A lone tryptophan lies on a strand at this binding site, among helices and loops that carry both acidic and basic side chains. The target is a type IV secretory system conjugative DNA transfer family protein from Kitasatospora, possibly just one domain of it.

Target sequence: MTIHTRLIVGTTGSGKTYRLRQLAAQHAADPTVTVWAISPYNELTDTDHHTSPDGAERMLAAALALVEQRRTHGPEHQPTPHEPHLRILVDEVEQVLRQPEAGRMLLQLALTGRPAAVDTVLTASTHRLDLWPLALRDLLADDTEHLPRPHPYTED

The binder is a nanobody, numbered sequentially along its chain.

Starting sequence: QVQLQESGGGLVQAGGSLTLSCAVSGLTFGRYIIGWFRQAPGKEREFVAAIPLFFDDTYYTDSVKGRFTISRDNAKNTVFLQMNSLKPEDTAVYYCAAGNIATKLYKPRSELYDYWGQGTQVTVSS

Predicted complex (target, then binder):
Amino acid sequence: MTIHTRLIVGTTGSGKTYRLRQLAAQHAADPTVTVWAISPYNELTDTDHHTSPDGAERMLAAALALVEQRRTHGPEHQPTPHEPHLRILVDEVEQVLRQPEAGRMLLQLALTGRPAAVDTVLTASTHRLDLWPLALRDLLADDTEHLPRPHPYTED
Amino acid sequence: QVQLQESGGGLVQAGGSLTLSCAVSGLTFGRYIIGWFRQAPGKEREFVAAIPLFFDDTYYTDSVKGRFTISRDNAKNTVFLQMNSLKPEDTAVYYCAAGNIATKLYKPRSELYDYWGQGTQVTVSS
């Protein structure tokens, strides 16, 4: 499955974190894709590098530095094992967006990272989208997936 | 040009300690991950530990967890490997290596590191 910047929206228990773990697992054996994660939970620890939301600014700054380095070497970076695609999973992204510097870095990365083979996959709670920076919502409008509420045990 | 220079190897008794150093030059510090690998006689080179120069996180192979500590001093452009509770099976040539910040660390592979030092011998005797 080809992925560019993407937002997955759903309530607690809807499978957002599980979807991120599936993405990480898909890339685990691929030497051309490196996965970093920002998560308030210890559920994404089988990634190449992970941090809590308190560390988001440092991780995003490192990703932006990589974008800048790659852009000085051409208009589009082709992933290799030595210079892989960098995919950053941000679980419960609202905790990052509440931080002014990290939130601004996330937006900048979403706007500028793709030609440098750096992208993000974000998850969010359904009812908090109205609190987002308008530019980020506009950027992701066509790349948002809404997960259904979990059903009680007796329905399929 | 990029250079990695290991030092601090030697002969030590089982249960003893050594600190290895990796002096790093010619790299934009903060854009690379530094890893330690080792190769015992007759064995393949194996991953030991890694530290991203931009992050505080560290990574270790299972056999050295709790005994080895990787750290860095950015002012000196040097990465250290503190080796405690040494065992005869730790005997090897130890290499430091550098890969870009996006180098895949989950199940690390030596072929993904672009720059290598020449190695320093560590010998642990009974």

All structures and binding outcomes here are computed predictions, not measurements. Each step mutates the incumbent, the best design so far. Mutated residues belong to the binder, and the partners they touch belong to the target.

What does N100D do to the interaction, given that N100 in CDR3 hydrogen-bonds to the target's E83 and H82 backbone? It is predicted to loosen it, so the starting design stays. The aspartate loses those bonds and sits close to E83, where like charges probably repel.

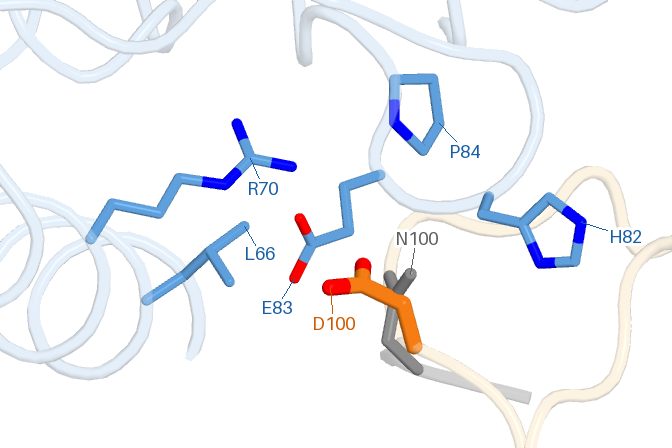
N100D near target H82 and E83, with the old side chain gray, the new one orange and target residues blue. Each close-up shows one of several predicted models, with close polar atoms joined by dashes; a bond that most other predictions lack is treated as absent in the text.

Does R31K+A102G make the association less stable? R31 in CDR1 rests against target Q69, while A102 in CDR3 touches P84 and bonds through its backbone to T34. Yes, the predicted association is far less stable, and both mutations are dropped. No reliable bound structure emerges. Glycine may make CDR3 too flexible, but the two effects cannot be separated.

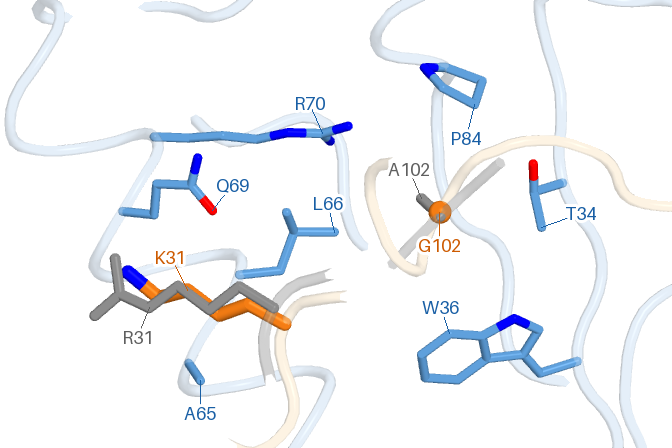
R31K+A102G with target T34, Q69 and P84.

Would R31L+N100S+Y106R+Y113F be expected to raise or lower binding? R31 meets target Q69, and N100 meets H82 and E83. In CDR3, Y106 lies against A28 and D46 with a backbone bond to D48, and Y113 has no steady partner. Raise it, most likely, and this variant becomes the incumbent. L31 covers A65 and Q69, S100 keeps a bond to E83, and F113 grazes H82. R106 lies along the target's D46, T47 and D48 and forms a salt bridge with D46. A positive charge plausibly suits that acidic loop, though no single mutation can take the credit.

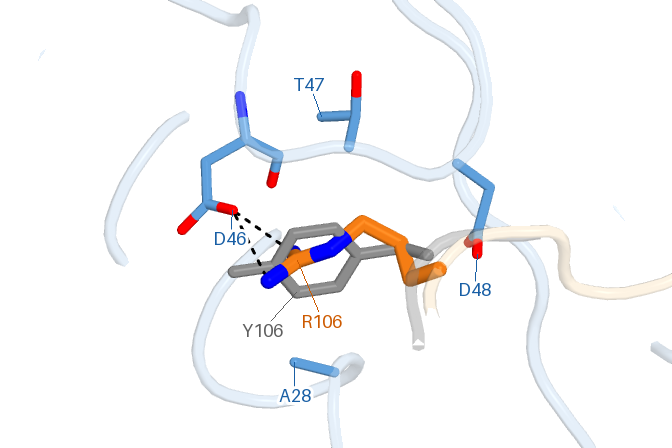
Y106R with target A28, D46, T47 and D48.

Is F55W+S100D+L105W+F113L a weaker or stronger partner? F55 in CDR2 nestles among target W36, H49, R58, M59 and A62. S100 bonds to E83, the backbone of L105 in CDR3 bonds to D48, and F113 brushes H82. Weaker, the prediction suggests, so the incumbent stands. W55 keeps W36 and H49 but loses the helix residues, perhaps because it is too bulky. D100 pairs with target R70 yet brings an acid beside E83 again. W105 still bonds to D48, and L113 still brushes H82.

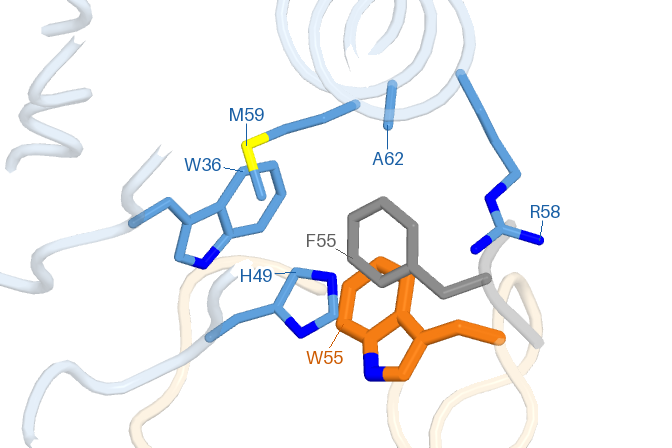
F55W with target W36, H49, R58, M59 and A62.

How does Y59N rate, when Y59 in CDR2 hydrogen-bonds to target H49? Neutral for predicted binding, and it is not adopted. The shorter asparagine finds no steady partner, which suggests that the tyrosine's bond contributes little.

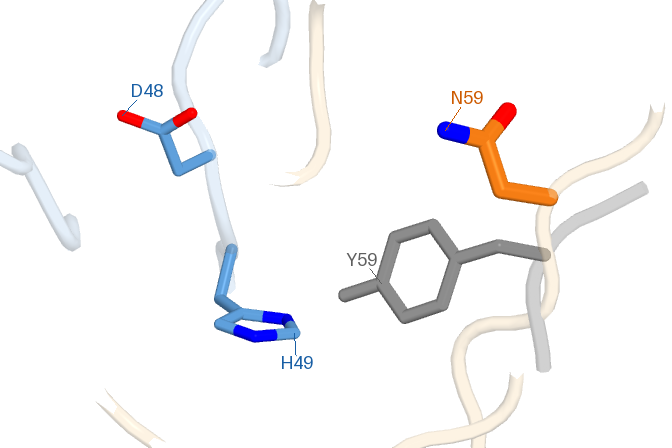
Y59N with target D48 and H49.

What does K104Y+R106Y do to the interaction? K104 in CDR3 bonds to the target backbone at H27 and V33 and forms a salt bridge with D48, while R106 pairs with D46. It loosens the modelled interaction greatly and is discarded. The variant has no dependable placement on the target. The likely reason is that both positive charges facing the acidic loop are gone, and a tyrosine ring cannot reproduce the bonds of a lysine tip.

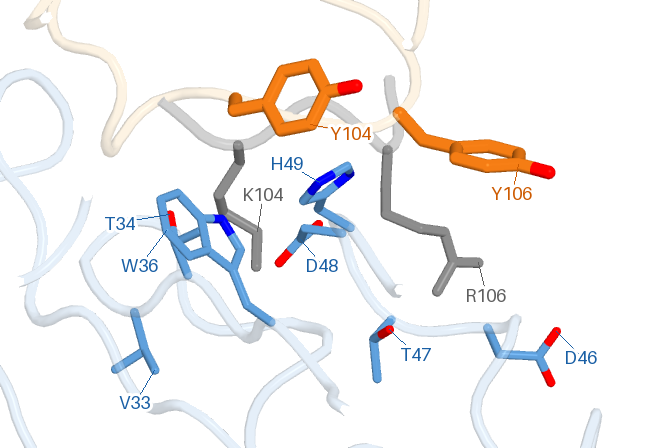
K104Y+R106Y with target V33, D46, T47 and D48.

Does D57S+L112S make the association less stable? D57 in CDR2 touches and hydrogen-bonds to target H49, and L112 in CDR3 leans on P81. No, it is predicted to become more stable, and both serines join the incumbent. S57 keeps the H49 bond, and S112 bonds to the P81 backbone. The binder's F54, K104 and R106 gain bonds involving backbone atoms, with R58, T34 and A24 respectively, although R106 loses its D46 salt bridge. Smaller side chains may let the loops settle more closely.

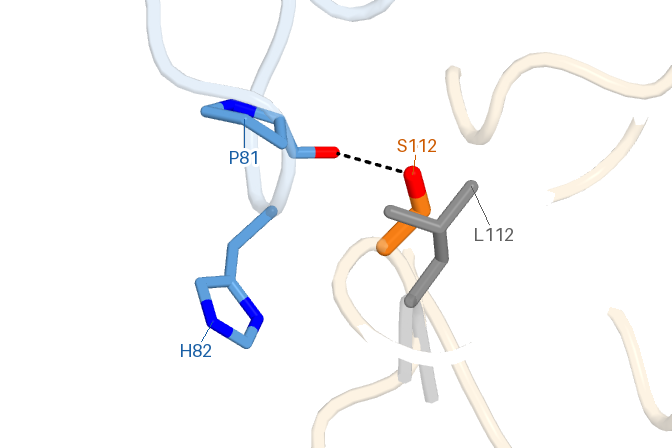
L112S with target P81 and H82.

Relative to the incumbent, would F54R+F55P+Y59A+R106Y raise or lower binding? F54 in CDR2 lies on target R58 and A62, F55 fills the patch beside W36, Y59 bonds to D48 and H49, and R106 now pairs with D48. Lower it sharply, by prediction, so nothing is kept. R54 confronts the like-charged target R58, while P55 and A59 hold no steady contacts. Y106 retains only A28 and its backbone bond to D48. Losing aromatic packing and a favorable charge together probably explains the size of the drop.

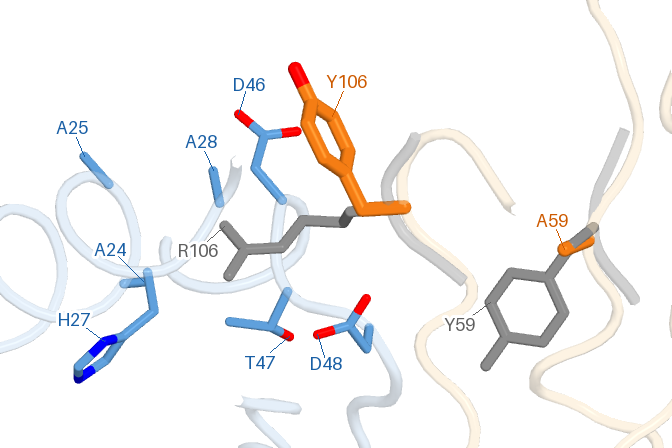
R106Y and Y59A with target A28, D46, T47 and D48.

Is D56W+K104F a weaker or stronger partner? D56 in CDR2 only skims target R58 at this point, whereas K104 bonds to H27, V33, T34 and D48. Far weaker, the model indicates, and it is set aside. No trustworthy complex is obtained. Both variants with a ring at binder position 104 behave this way, which points to the lysine, although each carries a second mutation.

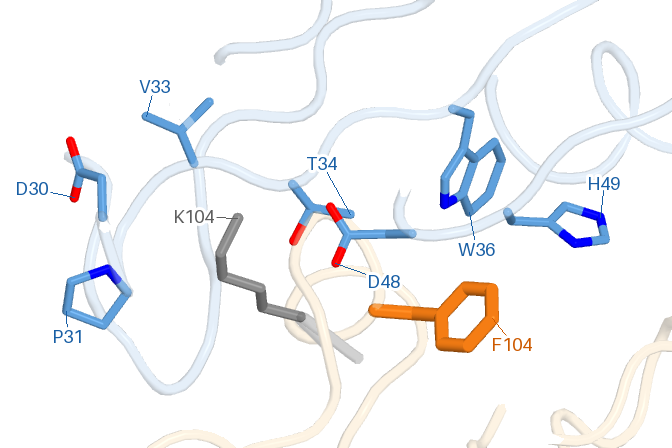
K104F laid onto the earlier design's pose, with target D30, P31, V33, T34 and D48.

How does A102S+E111F rate? A102 touches target P84, and the backbones of A102 and E111, both in CDR3, bond to T34 and H82 respectively. Most likely neutral for predicted binding, leaving the incumbent in place. Both backbone bonds survive, S102 adds a bond to R70, and F111 rests on the target's P31 and P81. The added contacts bring no evident net gain.

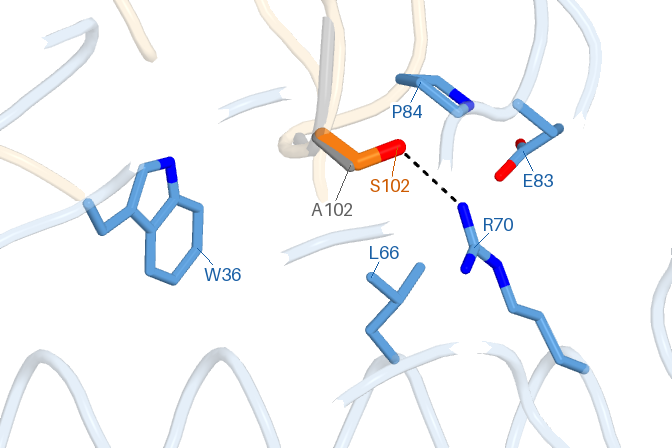
A102S with target L66, R70 and P84.

What does F55G do to the interaction, with F55 seated among target W36, H49, R58, M59 and A62? It loosens the computed interaction, and the phenylalanine stays. Glycine hardly reaches R58. The binder's F54 moves onto W36 and H49 but gives up its backbone bond to R58. This single mutation shows that the ring at 55 matters, probably because it covers a largely nonpolar patch that its neighbor cannot fully take over.

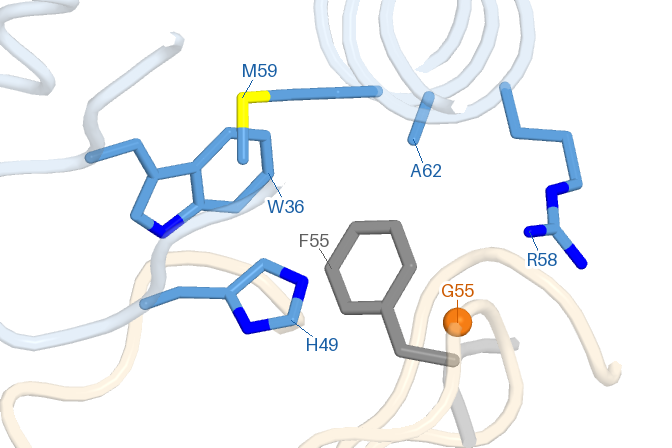
F55G with target W36, H49, R58, M59 and A62.

Does D114E make the association less stable, when D114 in CDR3 touches and bonds to target H82 and lies near E83? No, the modelled association becomes more stable, and the mutation enters the incumbent. E114 still rests on H82 without the hydrogen bond, and the binder's S112 loses its bond to P81. The longer side chain no longer crowds E83, so reduced repulsion may outweigh those losses.

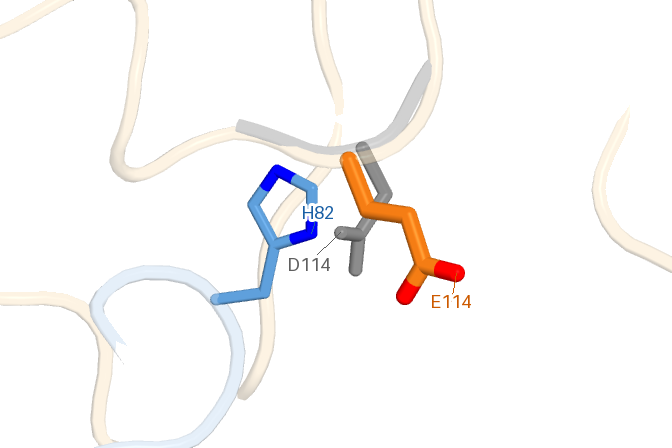
D114E with target H82.

Would A102D+L105V+E111Q+E114H be expected to raise or lower binding? The backbones of A102, L105 and E111 bond to target T34, D48 and H82 respectively, A102 also touches P84, and E114 rests on H82. Lower it greatly, most likely, and the incumbent remains. The backbone bonds persist, D102 gains a salt bridge with R70, and H114 bonds to H82. However, the binder's F55 loses A62, S100 loses E83 and I101 loses L66. An aspartate among nonpolar residues may disturb the packing, but its role is not isolated.

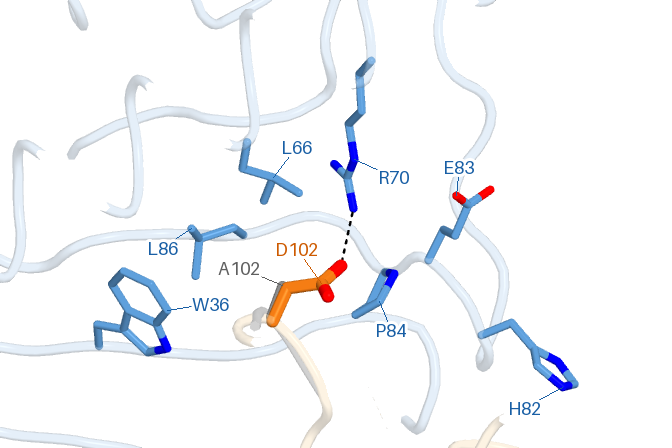
A102D with target W36, L66, R70 and P84.

Is E111M a weaker or stronger partner, given that E111 holds target H82 through its backbone? Apparently neither in the prediction, so it is not carried forward. Methionine keeps that bond and lies against the target's P31 and P81, as phenylalanine did. The backbone seems to matter more here than the side chain.

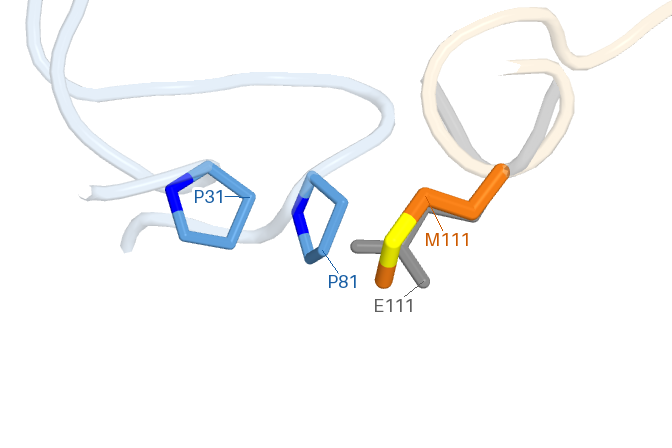
E111M with target P31 and P81.

How does R109S rate, when R109 in CDR3 only grazes the target's A29 and P31? Neutral, as far as computed binding goes, and the incumbent is unchanged. Serine makes no lasting contact, and the arginine probably had little to offer at this edge of the interface.

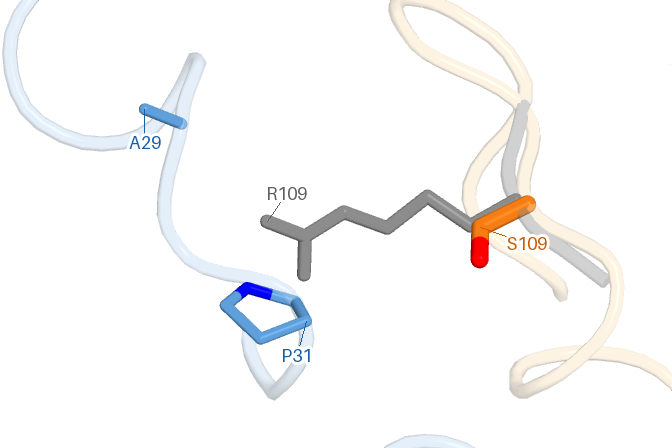
R109S with target A29 and P31.

What does D56A+S100Q do to the interaction? In the incumbent, D56 forms a salt bridge with target R58, and S100 hydrogen-bonds to E83. It is predicted to loosen it, and neither mutation is kept. A56 loses touch with the target, and Q100 lies against E83 without bonding. The binder's A102 also leaves P84, and its E114 comes near E83. Either lost polar interaction, or these shifts, could be responsible.

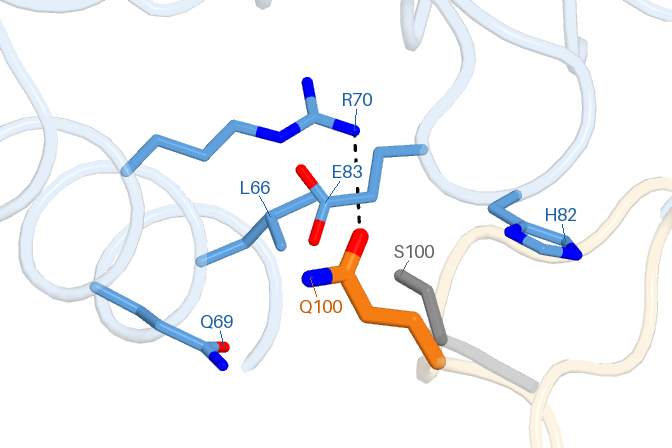
S100Q with target R70, H82 and E83.

Does F54R+D56Y+L105Q+R106K make the association less stable? F54 and D56 both engage target R58, L105 bonds through its backbone to D48, and R106 spans A24, A28 and the loop from D46 to D48. Yes, far less stable in the model, so the incumbent holds. R54 touches only A62, and Y56 meets R58 without a salt bridge. K106 pairs with D46 and bonds to T45, but both it and Q105 lose their backbone bonds to D48. Keeping a positive charge at 106 apparently cannot offset the weakened hold on R58 and D48.

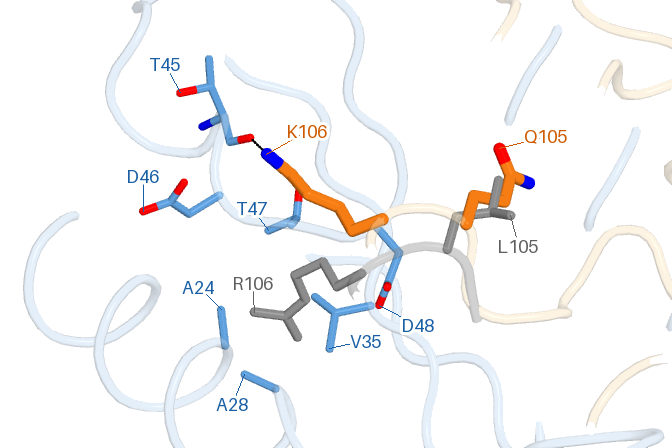
R106K and L105Q with target T45, D46, T47 and D48.

Would L31P be expected to raise or lower binding, with L31 lying on the target helix at A65 and Q69? Lower it, most likely, and leucine stays. Proline keeps both partners and adds L66, while the binder's Y32 gains a bond to Q69. Farther away, K104 loses contacts with the target's D30 and P31. The local contacts do not explain the drop, though proline may constrain CDR1 unfavorably.

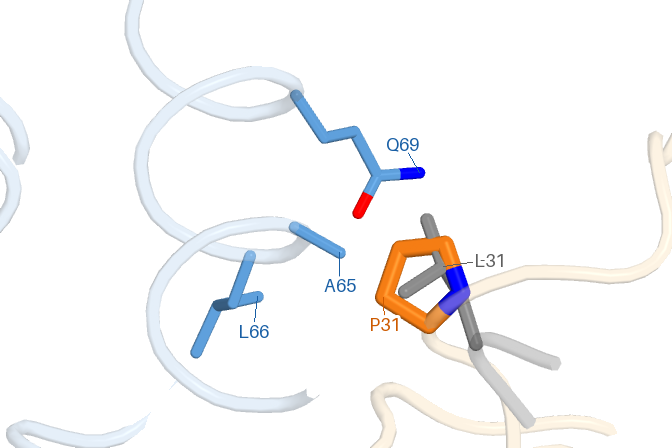
L31P with target A65, L66 and Q69.

Which design is best overall? It is the incumbent carrying R31L+D57S+N100S+Y106R+L112S+Y113F+D114E, which has a confidently modelled interface and is predicted to bind far better than the starting nanobody.

Final sequence: QVQLQESGGGLVQAGGSLTLSCAVSGLTFGLYIIGWFRQAPGKEREFVAAIPLFFDSTYYTDSVKGRFTISRDNAKNTVFLQMNSLKPEDTAVYYCAAGSIATKLRKPRSESFEYWGQGTQVTVSS

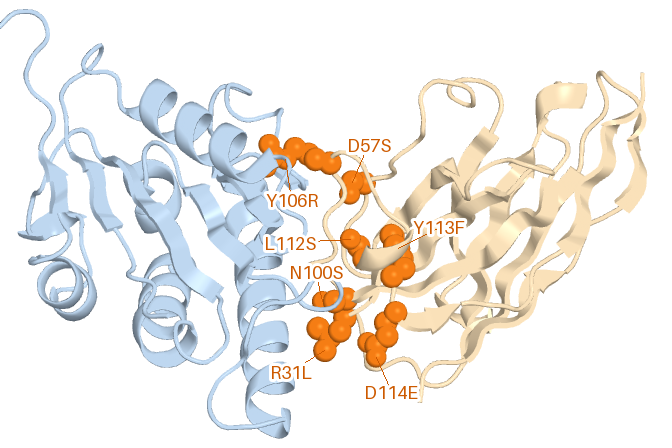
The final complex, with the target pale blue, the binder pale orange and side chains that differ from the start as orange spheres.

What does this target want from a binder? The predictions favor nonpolar cover for its W36 and the neighboring helix: phenylalanine at binder position 55, supported by F54, I101 and L31. They also favor long, positive side chains facing the target's D46 and D48, namely K104 and R106, and an acid at 56 opposite target R58. These charge preferences rest on combined mutations. Backbone bonds from binder positions 102, 105, 106 and 111 complete the interface.

The best design also has small residues at 57, 100, 102 and 112, and predicted binding is better with glutamate than aspartate at 114. Positions 59, 109 and 111 tolerate the substitutions tried singly. The predictions argue against aspartate at 100 beside target E83, glycine at 55 and proline at 31. Less directly, they argue against rings at 104, arginine at 54 and tryptophan at 55.